# Reading a minibinder's interface with ribosome-recycling factor

A tyrosine on a loop of bacterial ribosome-recycling factor offers a broad aromatic ring for a binder to lean on. Nearby lie a short helix bearing a glutamine and a pair of strands with threonines, prolines and another tyrosine. The binder is a 65-residue miniprotein with three helices. Every structure and binding outcome here comes from prediction, and none from measurement.

Target sequence: MPERVRKEMVAHMERTLEVLRVSLAKIQTGRANPAMVEDVTVDYYGTPTPLKQLATIAAPDPDLLVVQPYDKTQMGAFEKAILAADLGLNPTSDGRVIRIKVPKLSEERREELIRIIKAKGEEAKVALRNVRREANDKLDRMKDDGEISEDDHHRAREKNDETIREYEKKVDALVEEKSKQLRVI

Starting binder: SNQEEFLEFMASLTPEELEELERLRREIRRFHEEGKEPEMRRVLEQLIRVYARYQARFRAAQARQ

Modelled complex:
């Protein structure tokens, strides 16, 4: 019975970590990444189609995206679609490829994003502490109802404390990894 | 917006339908890298027909609401 409570707590902590991971992945680092444009919708002969289906997309330099349409007769449709997506990107074409210069983050914006990343990490730790509190409340009720001994209750709460410390370290690692990406110019 | 409606459309596809689109995408890319332009264009046309078919189905389902 205490093991069921711990397994449920761990599953919830894993979901908390995944929410953080997804949230951090959305933060653009000011470096060219094909993901920035791959889902842009192109009106391709009247059919809305994702850019990645119609072109190769590469980032040969940290500040440059290159889009090579499979059908070069539709180059204008691709440029129009990228502009219409309102991503702050200004595509240019030479008739073979579309080049997109990715603007560098200002120092001020980079510092702001680092603060946001750290705040998201702290929010995740608060969520982890709430998950542990819920699990510990369940253990307290089981002890009060006589379902577990005082010794089992104590050991289960100690395991919960060990587990959250491991998850908080995982949060710190995700935050640091993302912050390092922003410090690379 | 067209982008929001397109995202709803994509969310309506089954895992099998999404895999079909991804398979076609991989095939187009392979032919492109191999320089096989006629083959690449044929698969690209097939991909567009599949998208158009699924979008027509999606719009018909929305109209019934």
């Amino acid at each position: 019975m205490p093991e069921r409570v711990r397994k449920e707590m761990v599953a919830h902590m894993e979901r908390t970590l995944e929410v953080l991971r997804v949230s951090l992945a959305k933060i653009q680092t000011g470096r060219a990444n094909p993901a920035m444009v791959e889902d842009v919708t192109v009106d391709y002969y009247g059919t809305p189609t994702p850019l990645k289906q119609l072109a190769t997309i590469a980032a040969p330099d940290p500040d440059l995206l290159v889009v090579q349409p499979y059908d070069k007769t539709q180059m204008g449709a691709f440029e129009k679609a990228i502009l219409a997506a309102d991503l702050g990107l200004n595509p240019t074409s030479d008739g073979r490829v579309i080049r997109i210069k990715v603007p560098k983050l200002s120092e001020e914006r980079r510092e702001e994003l680092i603060r946001i990343i750290k705040a998201k990490g702290e929010e995740a730790k608060v969520a982890l502490r709430n998950v542990r509190r819920e699990a510990n409340d369940k253990l307290d009720r089981m002890k009060d109802d006589g379902e577990i001994s005082e010794d089992d209750h104590h050991r289960a709460r100690e395991k919960n404390d060990e587990t959250i410390r491991e998850y908080e370290k995982k949060v710190d690692a995700l935050v640091e990894e993302k912050s390092k990406q922003l410090r690379v110019i | 917006s067209n982008q929001e409606e397109f995202l709803e459309f994509m969310a309506s596809l089954t895992p099998e339908e999404l895999e079909e689109l991804e398979r076609l995408r991989r095939e187009i890319r392979r032919f492109h890298e191999e320089g096989k332009e006629p083959e690449m264009r044929r698969v690209l046309e097939q991909l567009i027909r599949v998208y158009a078919r699924y979008q027509a189905r999606f719009r018909a389902a929305q109209a019934r609401q």

Each trial mutates the parent sequence, meaning the best design up to that point, and is judged against it.

## R29E

Binder R29, on helix 2, only grazes target T56 and Y70. Is reversing its charge with R29E predicted to help or hurt?

Neither, and the parent sequence stays. E29 still brushes Y70, while binder R25 loses its contacts with target K52. The charge at this marginal position seems to matter little.

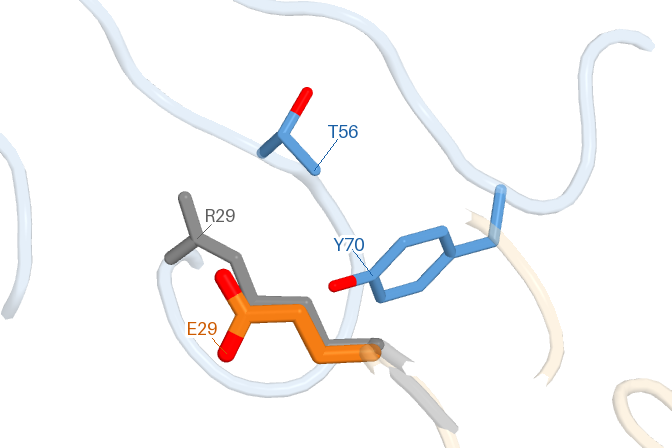
R29E beside target T56 and Y70, with the old side chain in gray, the new one in orange and target residues in blue. The close-ups each come from a single predicted structure, whose polar contacts are dashed; the description keeps to bonds found in a majority of the models.

## E33L

Binder E33, on helix 2, makes no steady contact with the target. How does E33L rate as a change to predicted binding?

Neutral, most likely, so it is not kept. The leucine finds no partner either, and a greasy side chain can add little without a surface to bury against. A new contact elsewhere, between binder L7 and target V22, brings no evident gain.

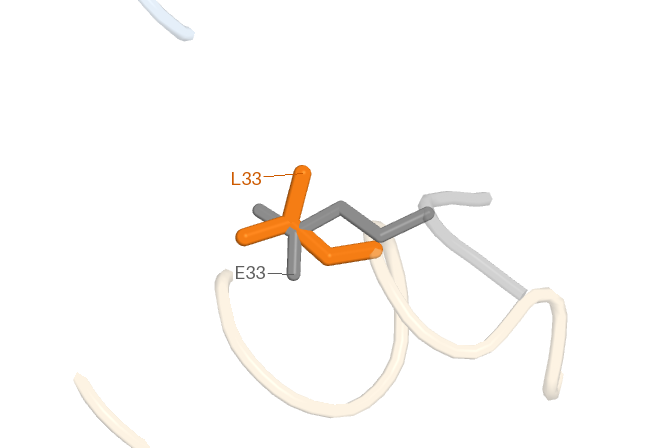
E33L, with no target residue near enough to be drawn.

## L47A

Binder L47, on helix 3, rests against target Q53. Does trimming it with L47A hurt predicted binding?

No, it helps, and L47A joins the parent sequence. Alanine still touches Q53, although two hydrogen bonds disappear: binder R25 to the target K52 backbone, and binder Y51 to Q53. The contacts do not explain the gain, but a smaller side chain may leave Q53 more room.

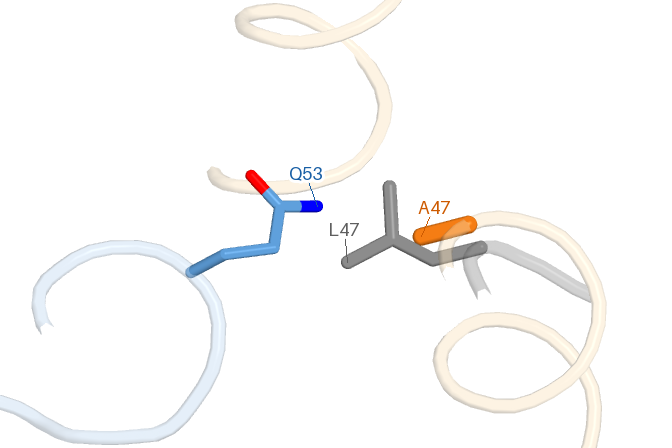
L47A beside target Q53.

## Q3L

Binder Q3, on helix 1, hydrogen-bonds to the backbone of target D39 and T41 and to the T41 side chain. Is the Q3L variant expected to hold onto the target as well as before?

No, it is predicted to hold on less well, and it is dropped. Its position on the target becomes uncertain. Leucine is close to glutamine in size but its side chain cannot form hydrogen bonds, so helix 1 probably loses an anchor.

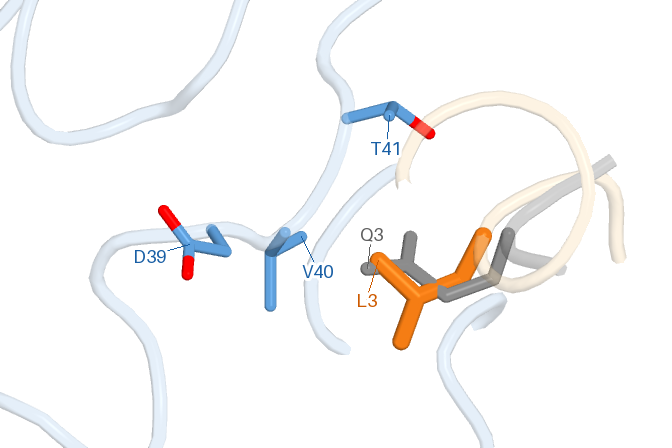
Q3L laid onto the parent's pose, with target D39, V40 and T41.

## I48W

Binder I48, on helix 3, nestles against Y44, T47 and T49 on the target's strands. Would the I48W variant be a stronger or a weaker candidate for binding?

Much weaker, the prediction suggests, and the parent sequence stands. No reliable bound arrangement emerges. Tryptophan's double ring is probably too large for the space that isoleucine fills.

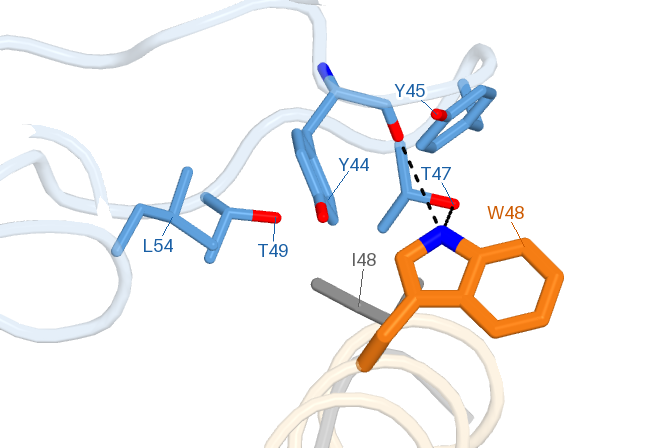
I48W with target Y44, Y45, T47, T49 and L54.

## H32F

Binder H32, on helix 2, lies against target Y70. Does H32F help or hurt in the prediction?

It helps, and the mutation is carried forward. F32 keeps the Y70 contact and adds target T56 and Q68. A slightly larger, less polar ring seems to cover this patch more fully than histidine does.

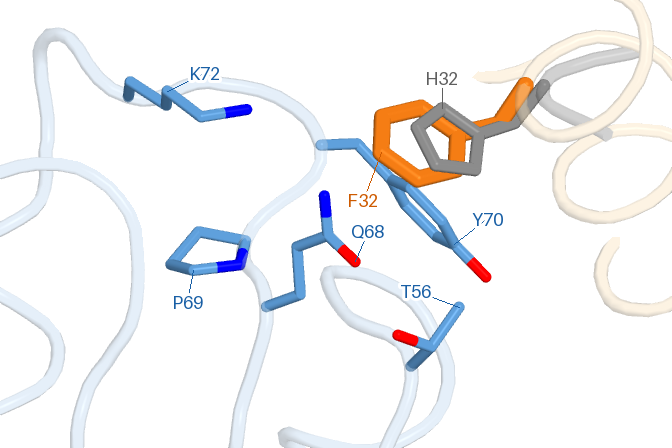
H32F with target T56, Q68, P69, Y70 and K72.

## I48S

Binder I48 still sits against target Y44, T47 and T49. How does the small, polar replacement I48S rate for predicted binding?

Very harmful, most likely, so isoleucine stays. The model cannot place this variant with confidence. Serine presumably leaves a gap and puts a hydroxyl where nonpolar carbon fitted. Taken with I48W, this suggests that the spot needs a hydrophobic side chain of moderate size.

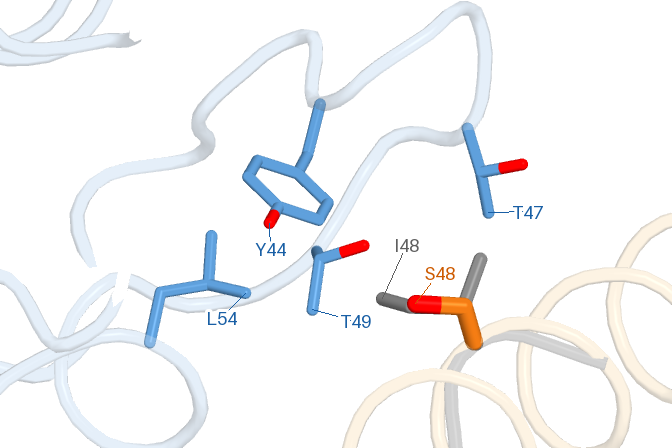
I48S laid onto the parent's pose, with target Y44, T47, T49 and L54.

## Q55I

Binder Q55, on helix 3, touches target P48 and hydrogen-bonds to its backbone. Does Q55I hurt modelled binding?

No, predicted binding is essentially unchanged, and the parent keeps its glutamine. Isoleucine gives up the hydrogen bond but stays against the proline. Either that bond is worth little, or nonpolar contact makes up for it.

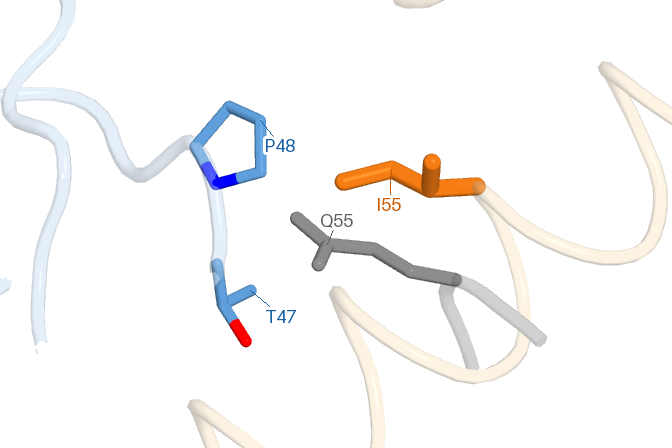
Q55I with target T47 and P48.

## L21Y, R25Q and A47N

On binder helix 2, L21 skims target Q53, and R25 lies along target K52 and Q53. Binder A47 meets Q53 from helix 3. With L21Y, R25Q and A47N together, is the binder predicted to hold on as well as before?

No, its predicted hold is far weaker, and all three are discarded. No dependable pose is found. Two larger side chains may crowd Q53 while the shorter one at 25 gives up contact, but no single mutation can be blamed.

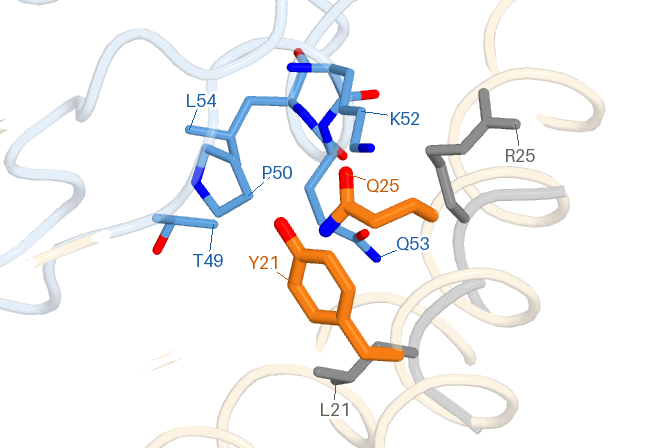
R25Q and L21Y laid onto the parent's pose, with target T49, P50, K52, Q53 and L54.

## I28T, E45H and I48V

Binder I28, on helix 2, touches target Y70. On helix 3, binder E45 has no steady partner, and I48 meets target Y44, T47 and T49. Would combining I28T, E45H and I48V make a stronger or a weaker candidate?

Stronger, by the prediction, and all three enter the parent sequence. T28 keeps the Y70 contact and adds a hydrogen bond to target Q53. H45 grazes target Y44, and V48 holds target Y44 and T47 but no longer T49.

Elsewhere, the binder R25 backbone gains a hydrogen bond to Q53, binder L44 settles against target Q53 and L54, and binder F6 loses touch with target T49. A closer fit around Q53 could explain the gain, though the credit cannot be divided among the mutations.

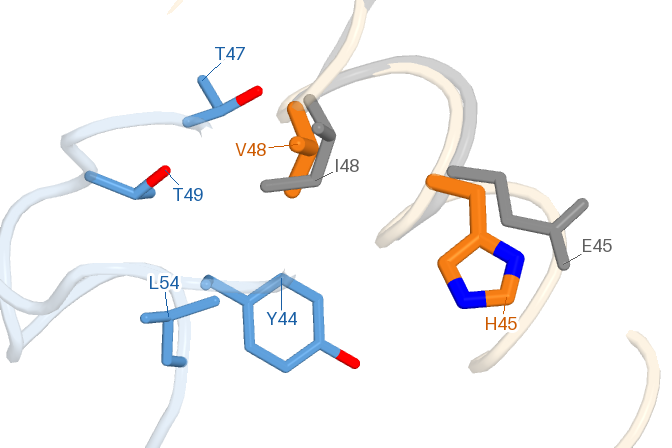
I48V and E45H with target Y44, T47, T49 and L54.

## F6V, F32L and Q55R

Binder F6, on helix 1, spans target T41, P48 and P50. Binder F32 covers target T56, Q68 and Y70, and binder Q55 touches and hydrogen-bonds to target P48. Are F6V, F32L and Q55R together predicted to help or hurt?

They hurt a great deal, and none is kept. V6 only brushes target D39 and T41, L32 retains just Y70, and R55 touches P48 without the hydrogen bond. Binder Q3 loses its bonds to the D39 backbone and the T41 side chain, and the binder R25 backbone lets go of target Q53.

New contacts, a salt bridge from binder R41 to target D71 and binder H45 resting on target Y44, do not compensate. Losing two aromatic rings is a plausible cause, although none of these mutations is tested alone.

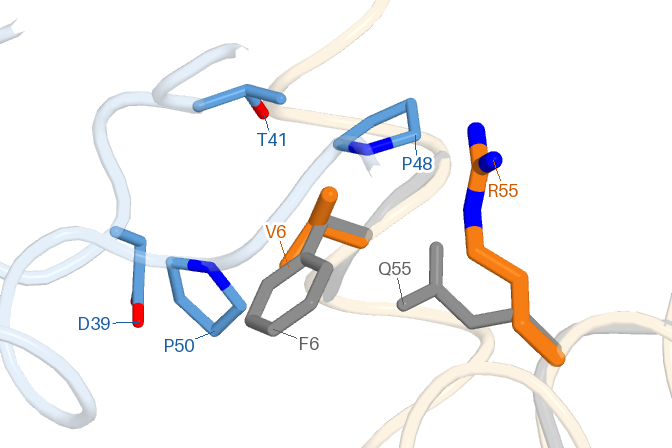
F6V and Q55R with target D39, T41, P48 and P50, the old binder laid onto the new pose.

## L44M

Binder L44, on helix 3, sits against target Q53 and L54. How does L44M rate as a change to computed binding?

Neutral, most likely, and leucine remains. Methionine keeps L54 and trades Q53 for target Y70, while binder H45 gains a hydrogen bond to target Y44. A flexible hydrophobic side chain of similar size appears to do an equivalent job.

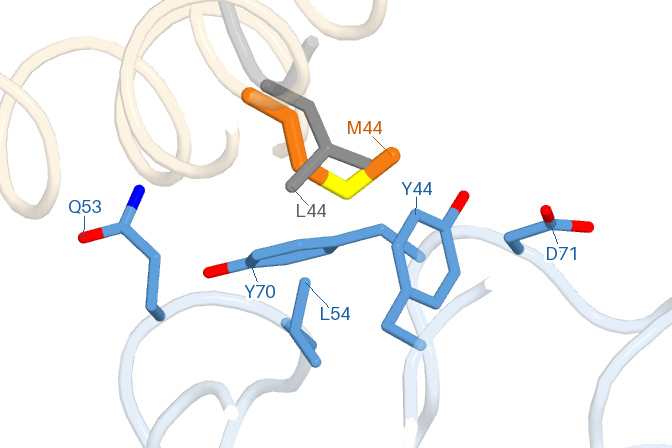
L44M with target Y44, Q53, L54, Y70 and D71.

## R41M

Binder R41, on helix 3, forms a salt bridge with target D71 in the starting design but has no steady contact in the parent sequence. Does R41M hurt predicted binding?

Yes, it hurts predicted binding badly, and arginine stays. The binder shifts on the target, M41 just reaches target V97, and binder Q3 loses its bond to the target D39 backbone. The parent's contacts give no warning of this. Perhaps the positive charge helps orient the binder even without a fixed partner.

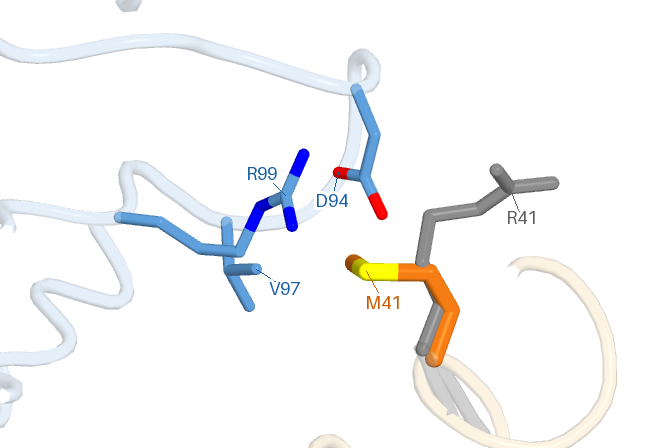
R41M with target D94, V97 and R99, the old binder laid onto the new pose.

## Q3E, R25E and A52L

Binder Q3 hydrogen-bonds to target D39 and T41. Binder R25 lies along target K52 and Q53, with a backbone bond to Q53, and binder A52, on helix 3, lightly touches target T47. Is a variant with Q3E, R25E and A52L expected to hold on as well as before?

No, it is predicted to hold on far less well, so the parent sequence is unchanged. E25 preserves the arginine's contacts and L52 sits more fully on T47, but E3 has no steady partner. Glutamate lacks glutamine's hydrogen-bond donor and may be repelled by D39. That would fit the Q3L result, though the other two mutations could contribute.

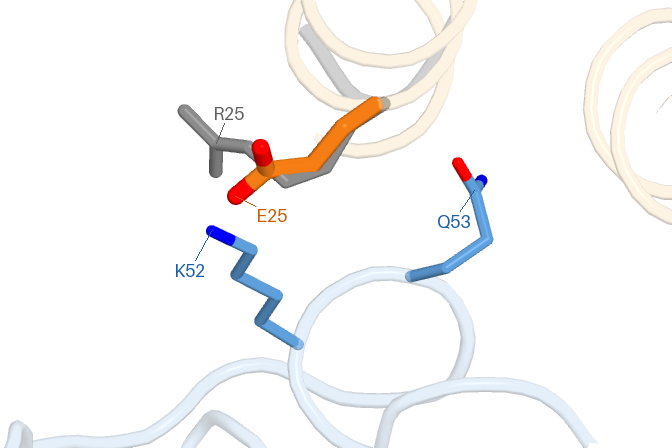
R25E with target K52 and Q53.

## E34Q

Binder E34, on helix 2, has no lasting contact with the target. Would E34Q make a stronger or a weaker candidate?

Neither; it seems equivalent in the prediction and is not adopted. Q34 also stays clear of the target, which probably explains why removing the charge matters so little.

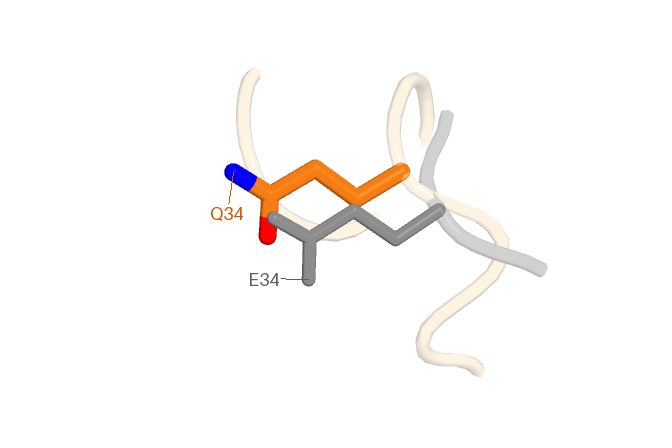
E34Q, with no target residue within drawing range.

## L24F, L44F and A47Q

Binder L24, on helix 2, grazes target Q53. Binder L44 meets target Q53 and L54, and binder A47 also touches Q53. Does enlarging all three with L24F, L44F and A47Q help or hurt predicted binding?

It hurts severely, and the set is dropped. F24 has no steady contact, F44 reaches target Y44, L54 and Y70, and Q47 hydrogen-bonds to the Q53 backbone.

Farther off, binder Q3 loses its bonds to the target D39 backbone and T41 side chain, and binder F6 trades target P48 for D39. Binder Y51 picks up target T47, and binder R25 comes close to the like-charged target K52. The added bulk may lever the binder out of register, but the three effects cannot be separated.

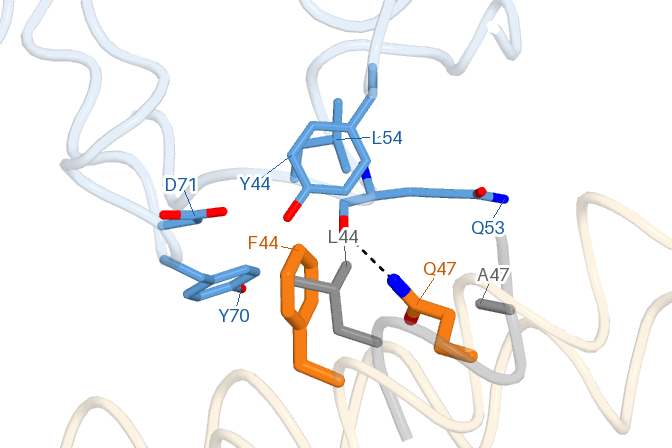
L44F and A47Q with target Y44, Q53, L54, Y70 and D71.

## The resulting design

The best design overall carries I28T, H32F, E45H, L47A and I48V. It is predicted to bind far better than the starting binder, and its interface is modelled with confidence.

Final binder: SNQEEFLEFMASLTPEELEELERLRRETRRFFEEGKEPEMRRVLHQAVRVYARYQARFRAAQARQ

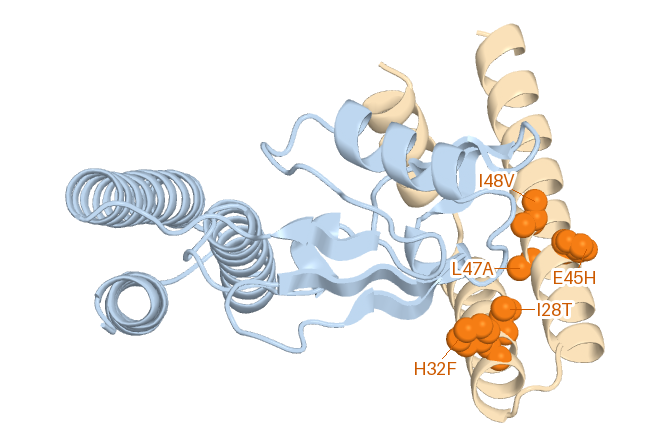
The whole final complex, with the target in pale blue, the binder in pale orange and side chains that differ from the start as orange spheres.

## What this target wants from a binder

At target Y70, the predictions favor an aromatic ring at binder position 32 that also reaches T56 and Q68, with binder T28 and M40 alongside. Around target Q53 they favor compact side chains: alanine at binder 47, leucine or methionine at 44, and, as part of a combined change, a hydrogen-bonding threonine at 28. Binder R25 and Y51 also line this glutamine.

Along the target's strands, the predictions favor valine or isoleucine at binder 48 and glutamine at 3 to bond with D39 and T41. The best design also keeps binder F6 against target T41, P48 and P50. Binder position 55 accepts glutamine or isoleucine, and the swaps tried at 29, 33 and 34 make little difference.

The predictions argue against tryptophan or serine at binder 48, removing the amide at 3, and replacing R41 with methionine, idle though that arginine looks. With less certainty, since these mutations come in groups, they also disfavor shrinking the rings at binder 6 and 32 or adding bulk around target Q53.